# Substitutions in a minibinder against a Bifidobacterium methyltransferase

An arginine near the start of a target helix, offering both a long charged side chain and accessible backbone, marked the site studied here. The target was methylated-DNA--protein-cysteine methyltransferase from Bifidobacterium, and the binder was a 71-residue minibinder. All structures were modelled, and all effects on binding were computed from them rather than measured.

Target sequence: MQGFATYASEYGPVRVDWQDDAVVRLRIIPQADYDADGAGETTGLTDETFRELEQYFAGELRRFTVPIAFASGTPFQQAVWRALLQIPYGETRTYAQIAEAVGHPKAVRAVGSANNRNPIPFIVPCHRVVGANGNLVGYAYGVEMKRSLLQMEMRTLGQ

Starting design: SIEEYLENPEEFAYYLMGGMPELISREELDALFRELRRENPALAREVVEVFKNGSDEEKERAAEKVSFELD

Predicted structure:
């Protein structure tokens, strides 16, 4: 079984895709894609996912509890995404640290590529991976959003 | 240059950079492909063939191999 639902948000339409009772993809999509694909059909899972996402953006949720699964990706990509899940709220890791964590300490470029391919942003925290000097290299929704999420998380922890 | 080997170098950049081709300049991509041809000519030939005739999954795997090779 599979499906999707799309929700309005301050960042534009948010699409949640699910398969077999797990979230498999999360995207902020252009309005044109929403107009073309429609809103889909909400489920308990998609409603809970969006509720947690709203809480996360408000700085009110530090850990997602909805079930996720990786329905695609190479074994290496999936290993990287699982390693991202271990980065605590308000912390960062370098690409080299992730490469070491997945057993391929030289594979820094490959980790960067896998990080960019993350199918479930926010829940799988690819925004918490940074360059060796703390520089923000790339992010699906722009470097400014990556910076804003990291600043929000750090600020929330300092409370 | 990479255009001598690939009809669409930007597609290769897309897969190599995990869907963000803007993170690599054409000059950087040319240099990367030249290094690949020197260090692993068999993989360079695989890339040419895959990006000409291959599936999306084959392109993904080939680009991943390139990343490992050049790391």
């Amino acid at each position: 079984m599979q499906g999707f639902a799309t929700y309005a948000s301050e960042y534009g339409p948010v699409r949640v895709d699910w398969q077999d009772d797990a979230v498999v993809r999360l995207r902020i999509i252009p309005q044109a894609d929403y107009d073309a694909d429609g809103a889909g059909e909400t489920t308990g899972l998609t409603d809970e996912t969006f509720r947690e996402l709203e809480q996360y953006f408000a700085g009110e949720l530090r850990r997602f509890t909805v079930p996720i699964a990786f329905a695609s990706g190479t074994p290496f990509q999936q290993a990287v995404w699982r390693a991202l899940l271990q980065i605590p709220y308000g912390e960062t890791r370098t690409y080299a640290q992730i490469a070491e964590a997945v057993g391929h300490p030289k594979a820094v470029r490959a980790v960067g590529s896998a990080n960019n391919r993350n199918p479930i942003p926010f829940i799988v925290p690819c925004h918490r991976v940074v360059g060796a000097n703390g520089n923000l290299v790339g992010y699906a929704y722009g470097v400014e959003m990556k910076r804003s999420l990291l600043q929000m998380e750090m600020r929330t922890l300092g409370q | 240059s990479i255009e001598e080997y690939l009809e669409n170098p930007e597609e290769f950049a897309y897969y190599l950079m995990g869907g963000m081709p803007e993170l690599i300049s054409r000059e950087e991509l040319d240099a990367l492909f030249r290094e690949l041809r020197r260090e692993n000519p068999a993989l360079a030939r695989e890339v040419v063939e895959v990006f000409k005739n291959g599936s999306d999954e084959e392109k993904e795997r080939a680009a991943e191999k390139v990343s490992f090779e050049l790391d």

That arginine, target R109, lay against binder S67 in helix 4 and the terminal D71. Binder F68 rested among target F76, H104, A107 and A110, while binder E60 and E64 reached target Q77 and T74, respectively. Around the end of helix 1, the binder's backbone hydrogen-bonded to target S113 and N116.

## Helix 4 and the C-terminus

Against the starting design, Y15H, E60N and R61E together were predicted to give a far better binder. In helix 4, binder N60 kept the hydrogen bond to target Q77 and lay against target R117, whose salt bridge passed from binder E60 to D56. Binder H15 in helix 1 only grazed target S113 and R117, as the tyrosine had, and binder position 61 gained a marginal contact with target T74. No substitution could be credited alone, and all three were carried into the working design.

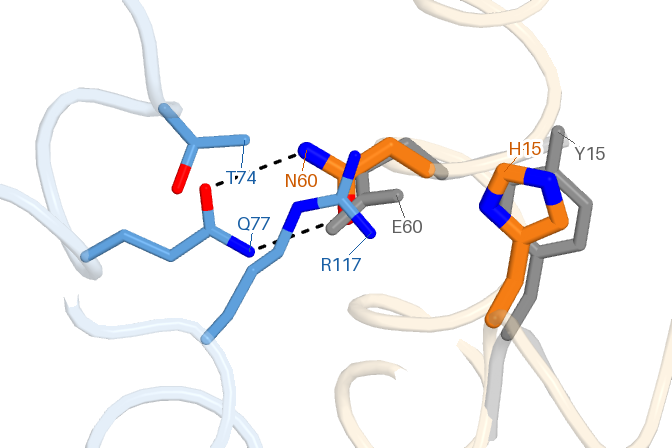
Binder E60N and Y15H with target T74, Q77 and R117, showing old side chains in gray, new ones in orange and target residues in blue. Each close-up shows one of several predicted models, with close polar atoms joined by dashes; the description keeps to bonds found in a majority of the models.

With E57L present, the binder's hold on the target was predicted to stay about the same. Neither glutamate nor leucine at this helix 4 position made lasting contact with the target, which probably explained the tolerance. The substitution was not kept.

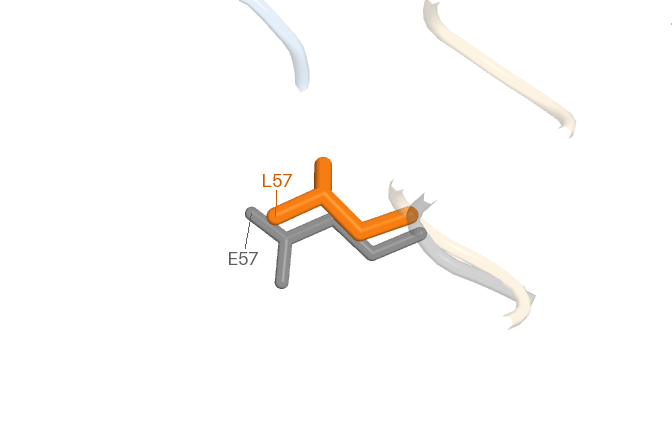
Binder E57L, with no target residue near enough to draw.

Once D71Q was introduced, the design became a far weaker binder in the model. Binder D71 had hydrogen-bonded to the backbone of target R109 and A110, whereas glutamine merely lay against target K106 and A107. A carboxylate suits the exposed backbone NH groups at the start of a helix, and the longer, neutral amide was probably a poor replacement.

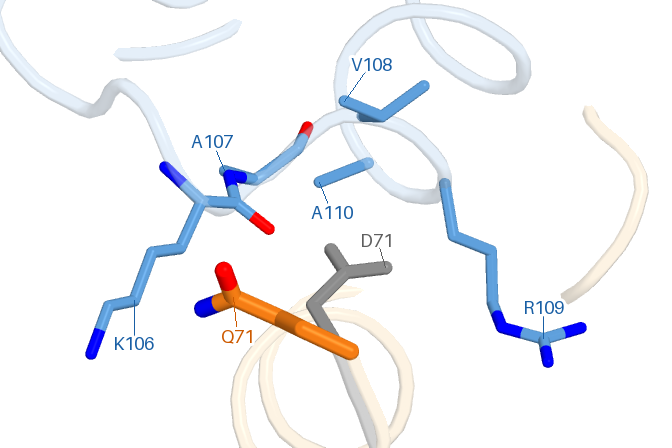
Binder D71Q with target K106, A107, V108, R109 and A110.

Given N60L, the model expected greatly diminished binding. Leucine touched target T74, Q77 and R117 but could not reproduce the asparagine's hydrogen bond to Q77, and the salt bridge from binder D56 to target R117 also disappeared. Nonpolar contact apparently did not compensate in this polar patch, and the working design kept N60.

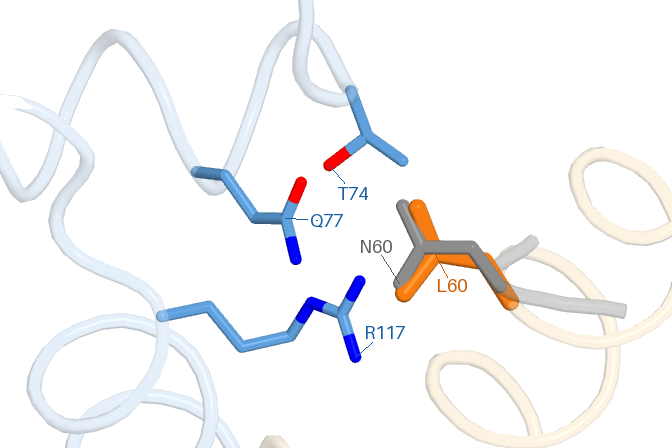
Binder N60L with target T74, Q77 and R117.

The design carrying E64I fell far short of the working design in predicted binding. Binder E64 had hydrogen-bonded to target T74 and lain against both T74 and F76. The variant could not be placed reliably on the target, so its contacts were unknown, although an isoleucine side chain cannot supply that hydrogen bond.

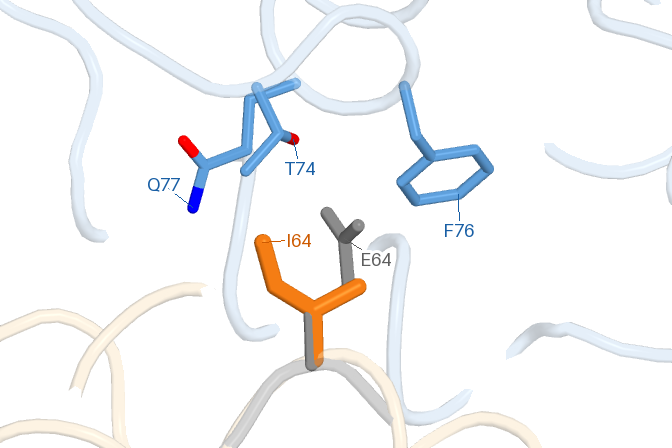
Binder E64I, laid onto the earlier design's pose, with target T74, F76 and Q77.

## Helices 2 and 4 and the target's arginines

The L32I variant, built from the working design, was predicted to be the stronger binder. This helix 2 residue only brushed target R109 before and after, but binder L70 now settled against that arginine. The benefit may therefore have been indirect, through a small adjustment in the binder's own packing. L32I joined the working design.

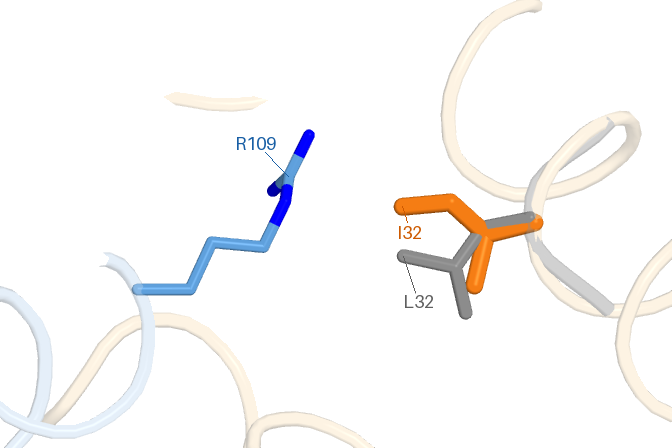
Binder L32I with target R109.

Against the working design, N60S was predicted to leave a far poorer binder. The asparagine had hydrogen-bonded to target Q77 and leaned on target R117, while the serine variant had no dependable modelled position. Serine is polar but shorter, so this result and that of N60L suggested a need for both reach and hydrogen bonding.

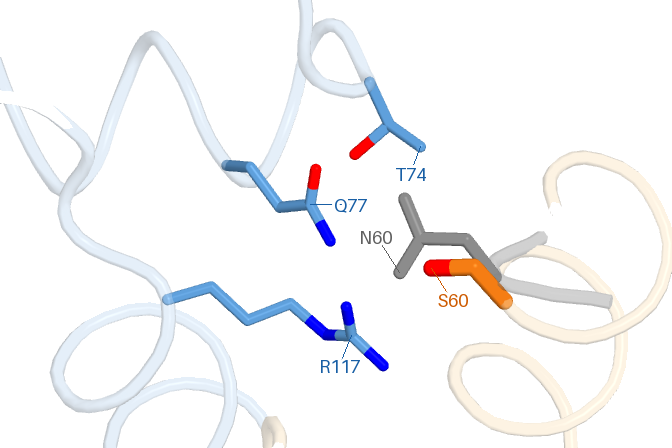
Binder N60S with target T74, Q77 and R117.

With D71Q present, now alongside I32, the binder's hold was expected to loosen sharply. In this background, binder D71 hydrogen-bonded to the backbone of target V108, R109 and A110. Glutamine kept the bonds to V108 and R109 but lost A110, and binder L70 no longer rested on target R109. The aspartate was again retained.

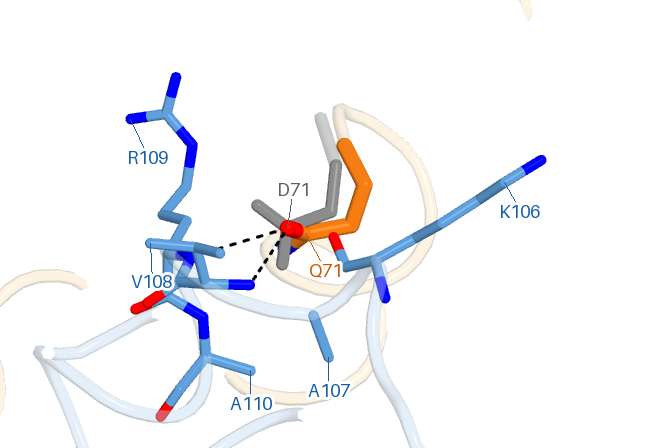
Binder D71Q with target residues K106 through A110.

Once S67W was introduced, the design became a tighter binder by prediction. Like serine, tryptophan lay against target R109 and A110, but it offered a broad ring of the kind that pairs well with arginine. Binder L70 exchanged its packing on target R109 for a backbone hydrogen bond, and binder D71 gained a salt bridge to R109 while leaving target K106. The larger residue may have helped position the arginine, and it entered the working design.

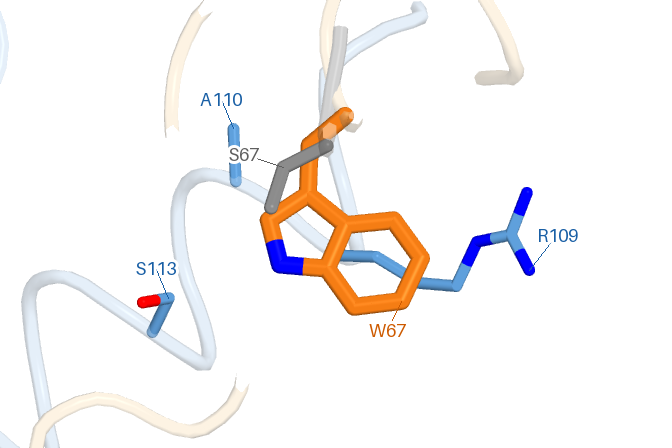
Binder S67W with target R109, A110 and S113.

## The loop after helix 1

Given L23P, the model expected diminished binding. Binder L23 had lightly touched target N116, V137 and G138, and proline made no persistent contact. Because those contacts were marginal, proline's restriction of the loop backbone may also have contributed. The leucine stayed.

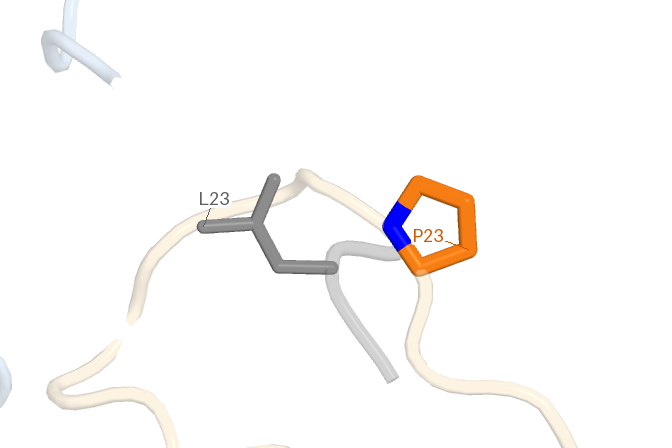
Binder L23P, with the old binder laid onto the new pose and no target residue near enough to draw.

The design carrying G18Q underperformed the working design by a wide margin in computed binding. Binder G18 had made a backbone hydrogen bond to target S113, and no trustworthy placement emerged for the variant. Glycine probably allowed a close approach or a backbone turn that glutamine could not accommodate.

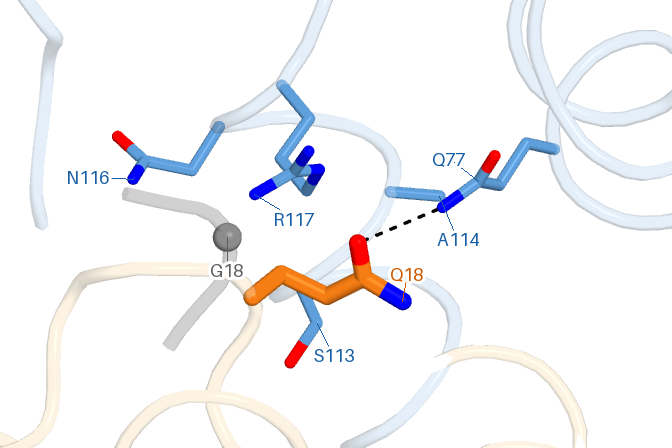
Binder G18Q with target Q77, S113, A114, N116 and R117.

## Contacts along and beside the target's R109 helix

The W67Y variant, built from the working design, was predicted to be much the weaker binder. Tyrosine maintained the contacts with target R109 and A110 and also reached target S113. The contacts did not explain the loss, but an aromatic ring alone was evidently insufficient.

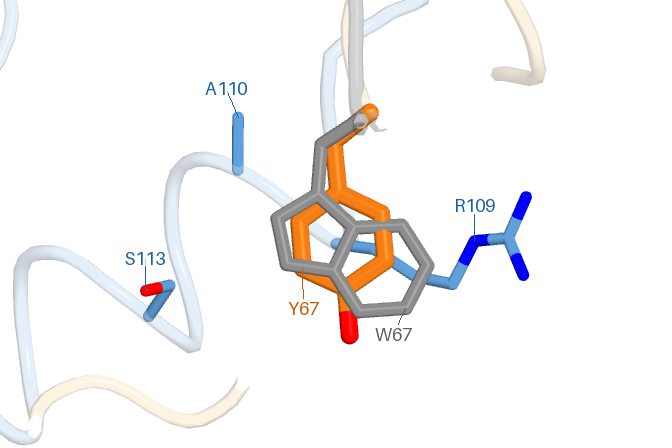
Binder W67Y with target R109, A110 and S113.

Against the working design, D71I was predicted to leave a far poorer binder. Binder D71 had combined hydrogen bonds to the backbone of target V108, R109 and A110 with a salt bridge to R109. The variant's position on the target was uncertain, but an isoleucine side chain can form neither kind of interaction, a likely reason for the loss.

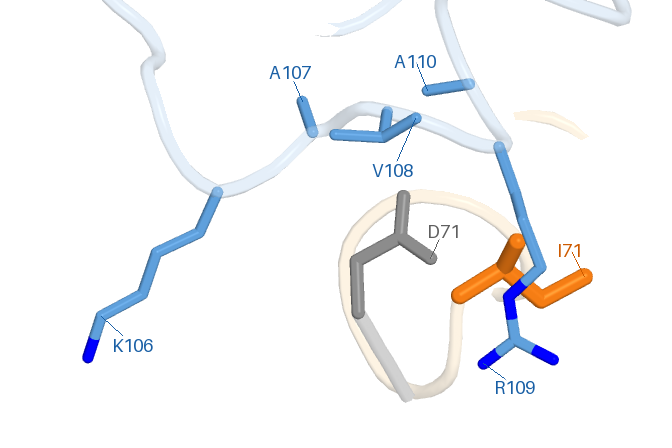
Binder D71I, laid onto the earlier design's pose, with target residues K106 through A110.

With M17S present, the binder's modelled hold remained about the same. Serine at this helix 1 position preserved the hydrogen bond to target N116, presumably because that bond used the binder's backbone and needed no particular side chain. The working design kept M17.

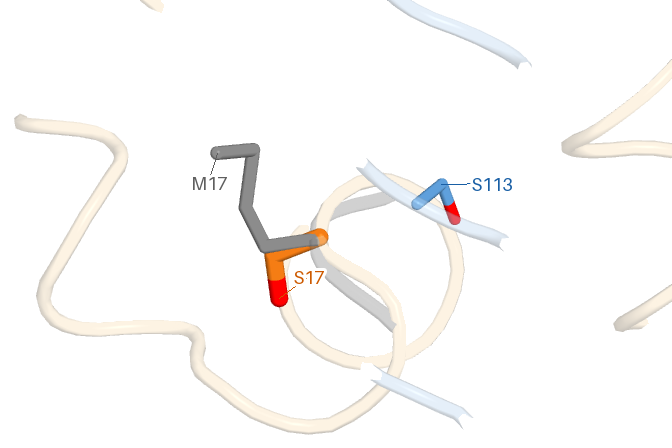
Binder M17S with target S113.

Once W67V was introduced, the design became a far weaker binder in the model. Valine still touched target R109 and A110, but binder D71 lost its salt bridge to target R109 and its hydrogen bond to the backbone of target V108. Binder L70 reverted from hydrogen bonding to simple packing against R109. The short, branched side chain seemed unable to support the surrounding polar network.

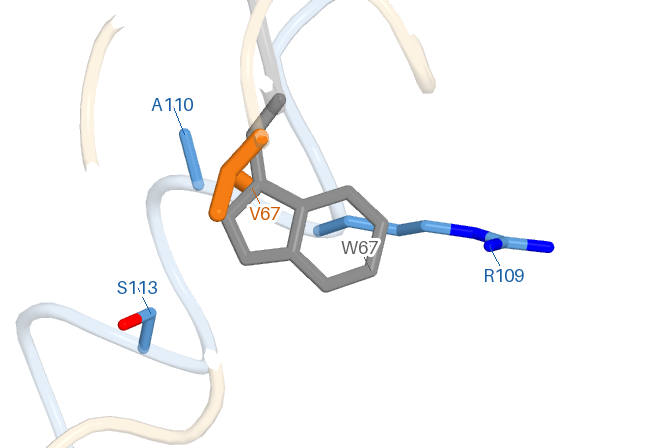
Binder W67V with target R109, A110 and S113.

Given M17T, the model expected essentially unaltered binding. The backbone hydrogen bond to target N116 persisted with threonine as it had with serine, reinforcing the inference that this side chain contributed little. The substitution was not carried forward.

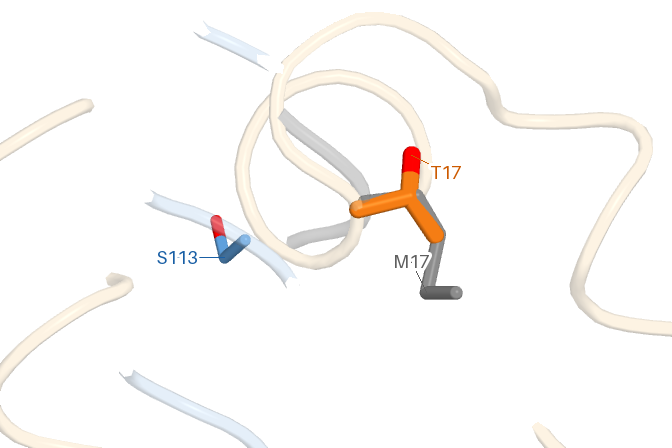
Binder M17T with target S113.

The design carrying W67L roughly matched the working design in predicted binding. Leucine lay against target R109 and A110, the polar contacts of binder L70 and D71 survived, and D71 regained contact with target K106. A ring thus appeared unnecessary, and shape may have distinguished leucine and tryptophan from valine and tyrosine. The working design kept W67.

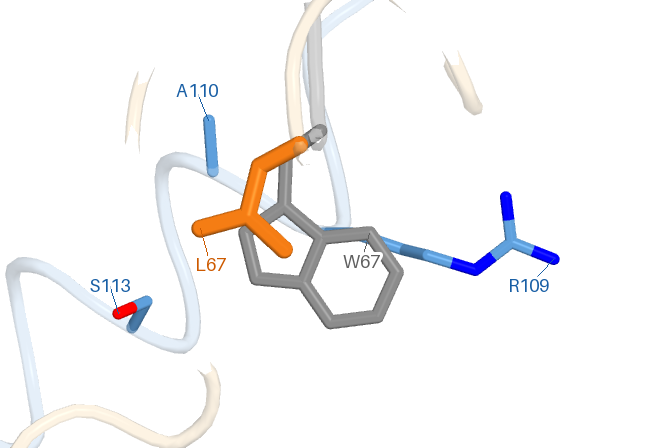
Binder W67L with target R109, A110 and S113.

The E64L variant, built from the working design, was computed to be the weaker binder. Leucine preserved the packing against target T74 and F76 but gave up the hydrogen bond to T74. Together with E64I, this suggested that the glutamate's polar tip mattered, and E64 was retained.

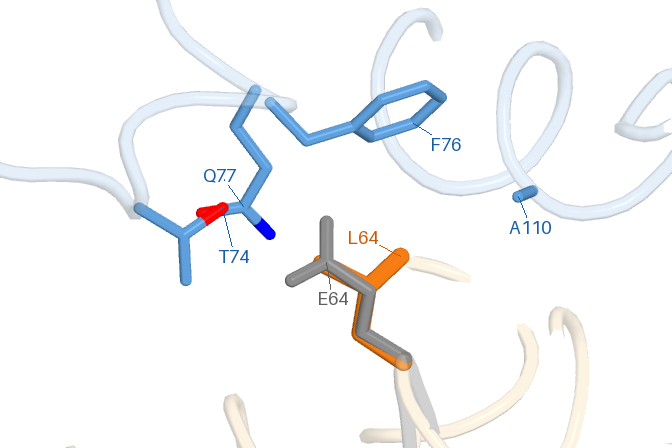
Binder E64L with target T74, F76, Q77 and A110.

## The whole interface

The best design overall carried Y15H, L32I, E60N, R61E and S67W. It was predicted to bind far better than the starting design, and its interface was modelled with confidence.

Final design: SIEEYLENPEEFAYHLMGGMPELISREELDAIFRELRRENPALAREVVEVFKNGSDEEKNEAAEKVWFELD

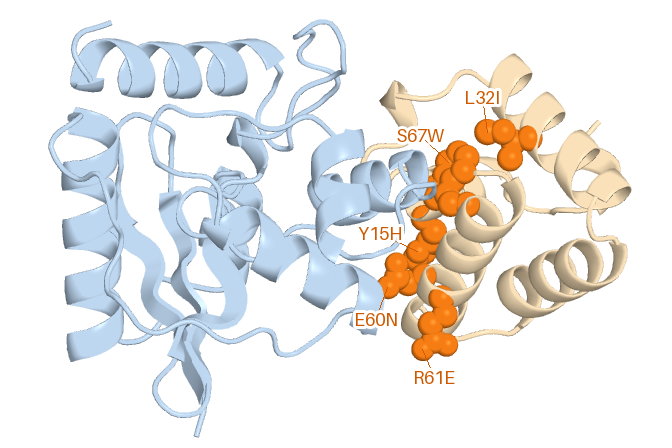
The final complex, with the target in pale blue, the binder in pale orange and side chains that differ from the start as orange spheres.

The predictions favored a binder that engaged target R109 in several ways at once. Aspartate at binder position 71 met both the arginine's charge and the neighboring backbone, and glutamine and isoleucine were poor replacements. Binder position 67 was best served by tryptophan or leucine, with serine less effective and valine and tyrosine strongly disfavored.

Elsewhere on helix 4, the predictions favored polar side chains: binder N60 for target Q77 and binder E64 for target T74, accompanied by a salt bridge from binder D56 to target R117. Binder F68 packed beside target F76, and binder M20 against target N116, Y139 and A140, although positions 20, 56 and 68 were never varied.

Binder residues 16 to 18 held target S113 and N116 through backbone hydrogen bonds, with glycine preferred at 18 and latitude at 17. In these regions, the predictions argued against glutamine at binder position 18, proline at 23, leucine or serine at 60, and aliphatic replacements at 64.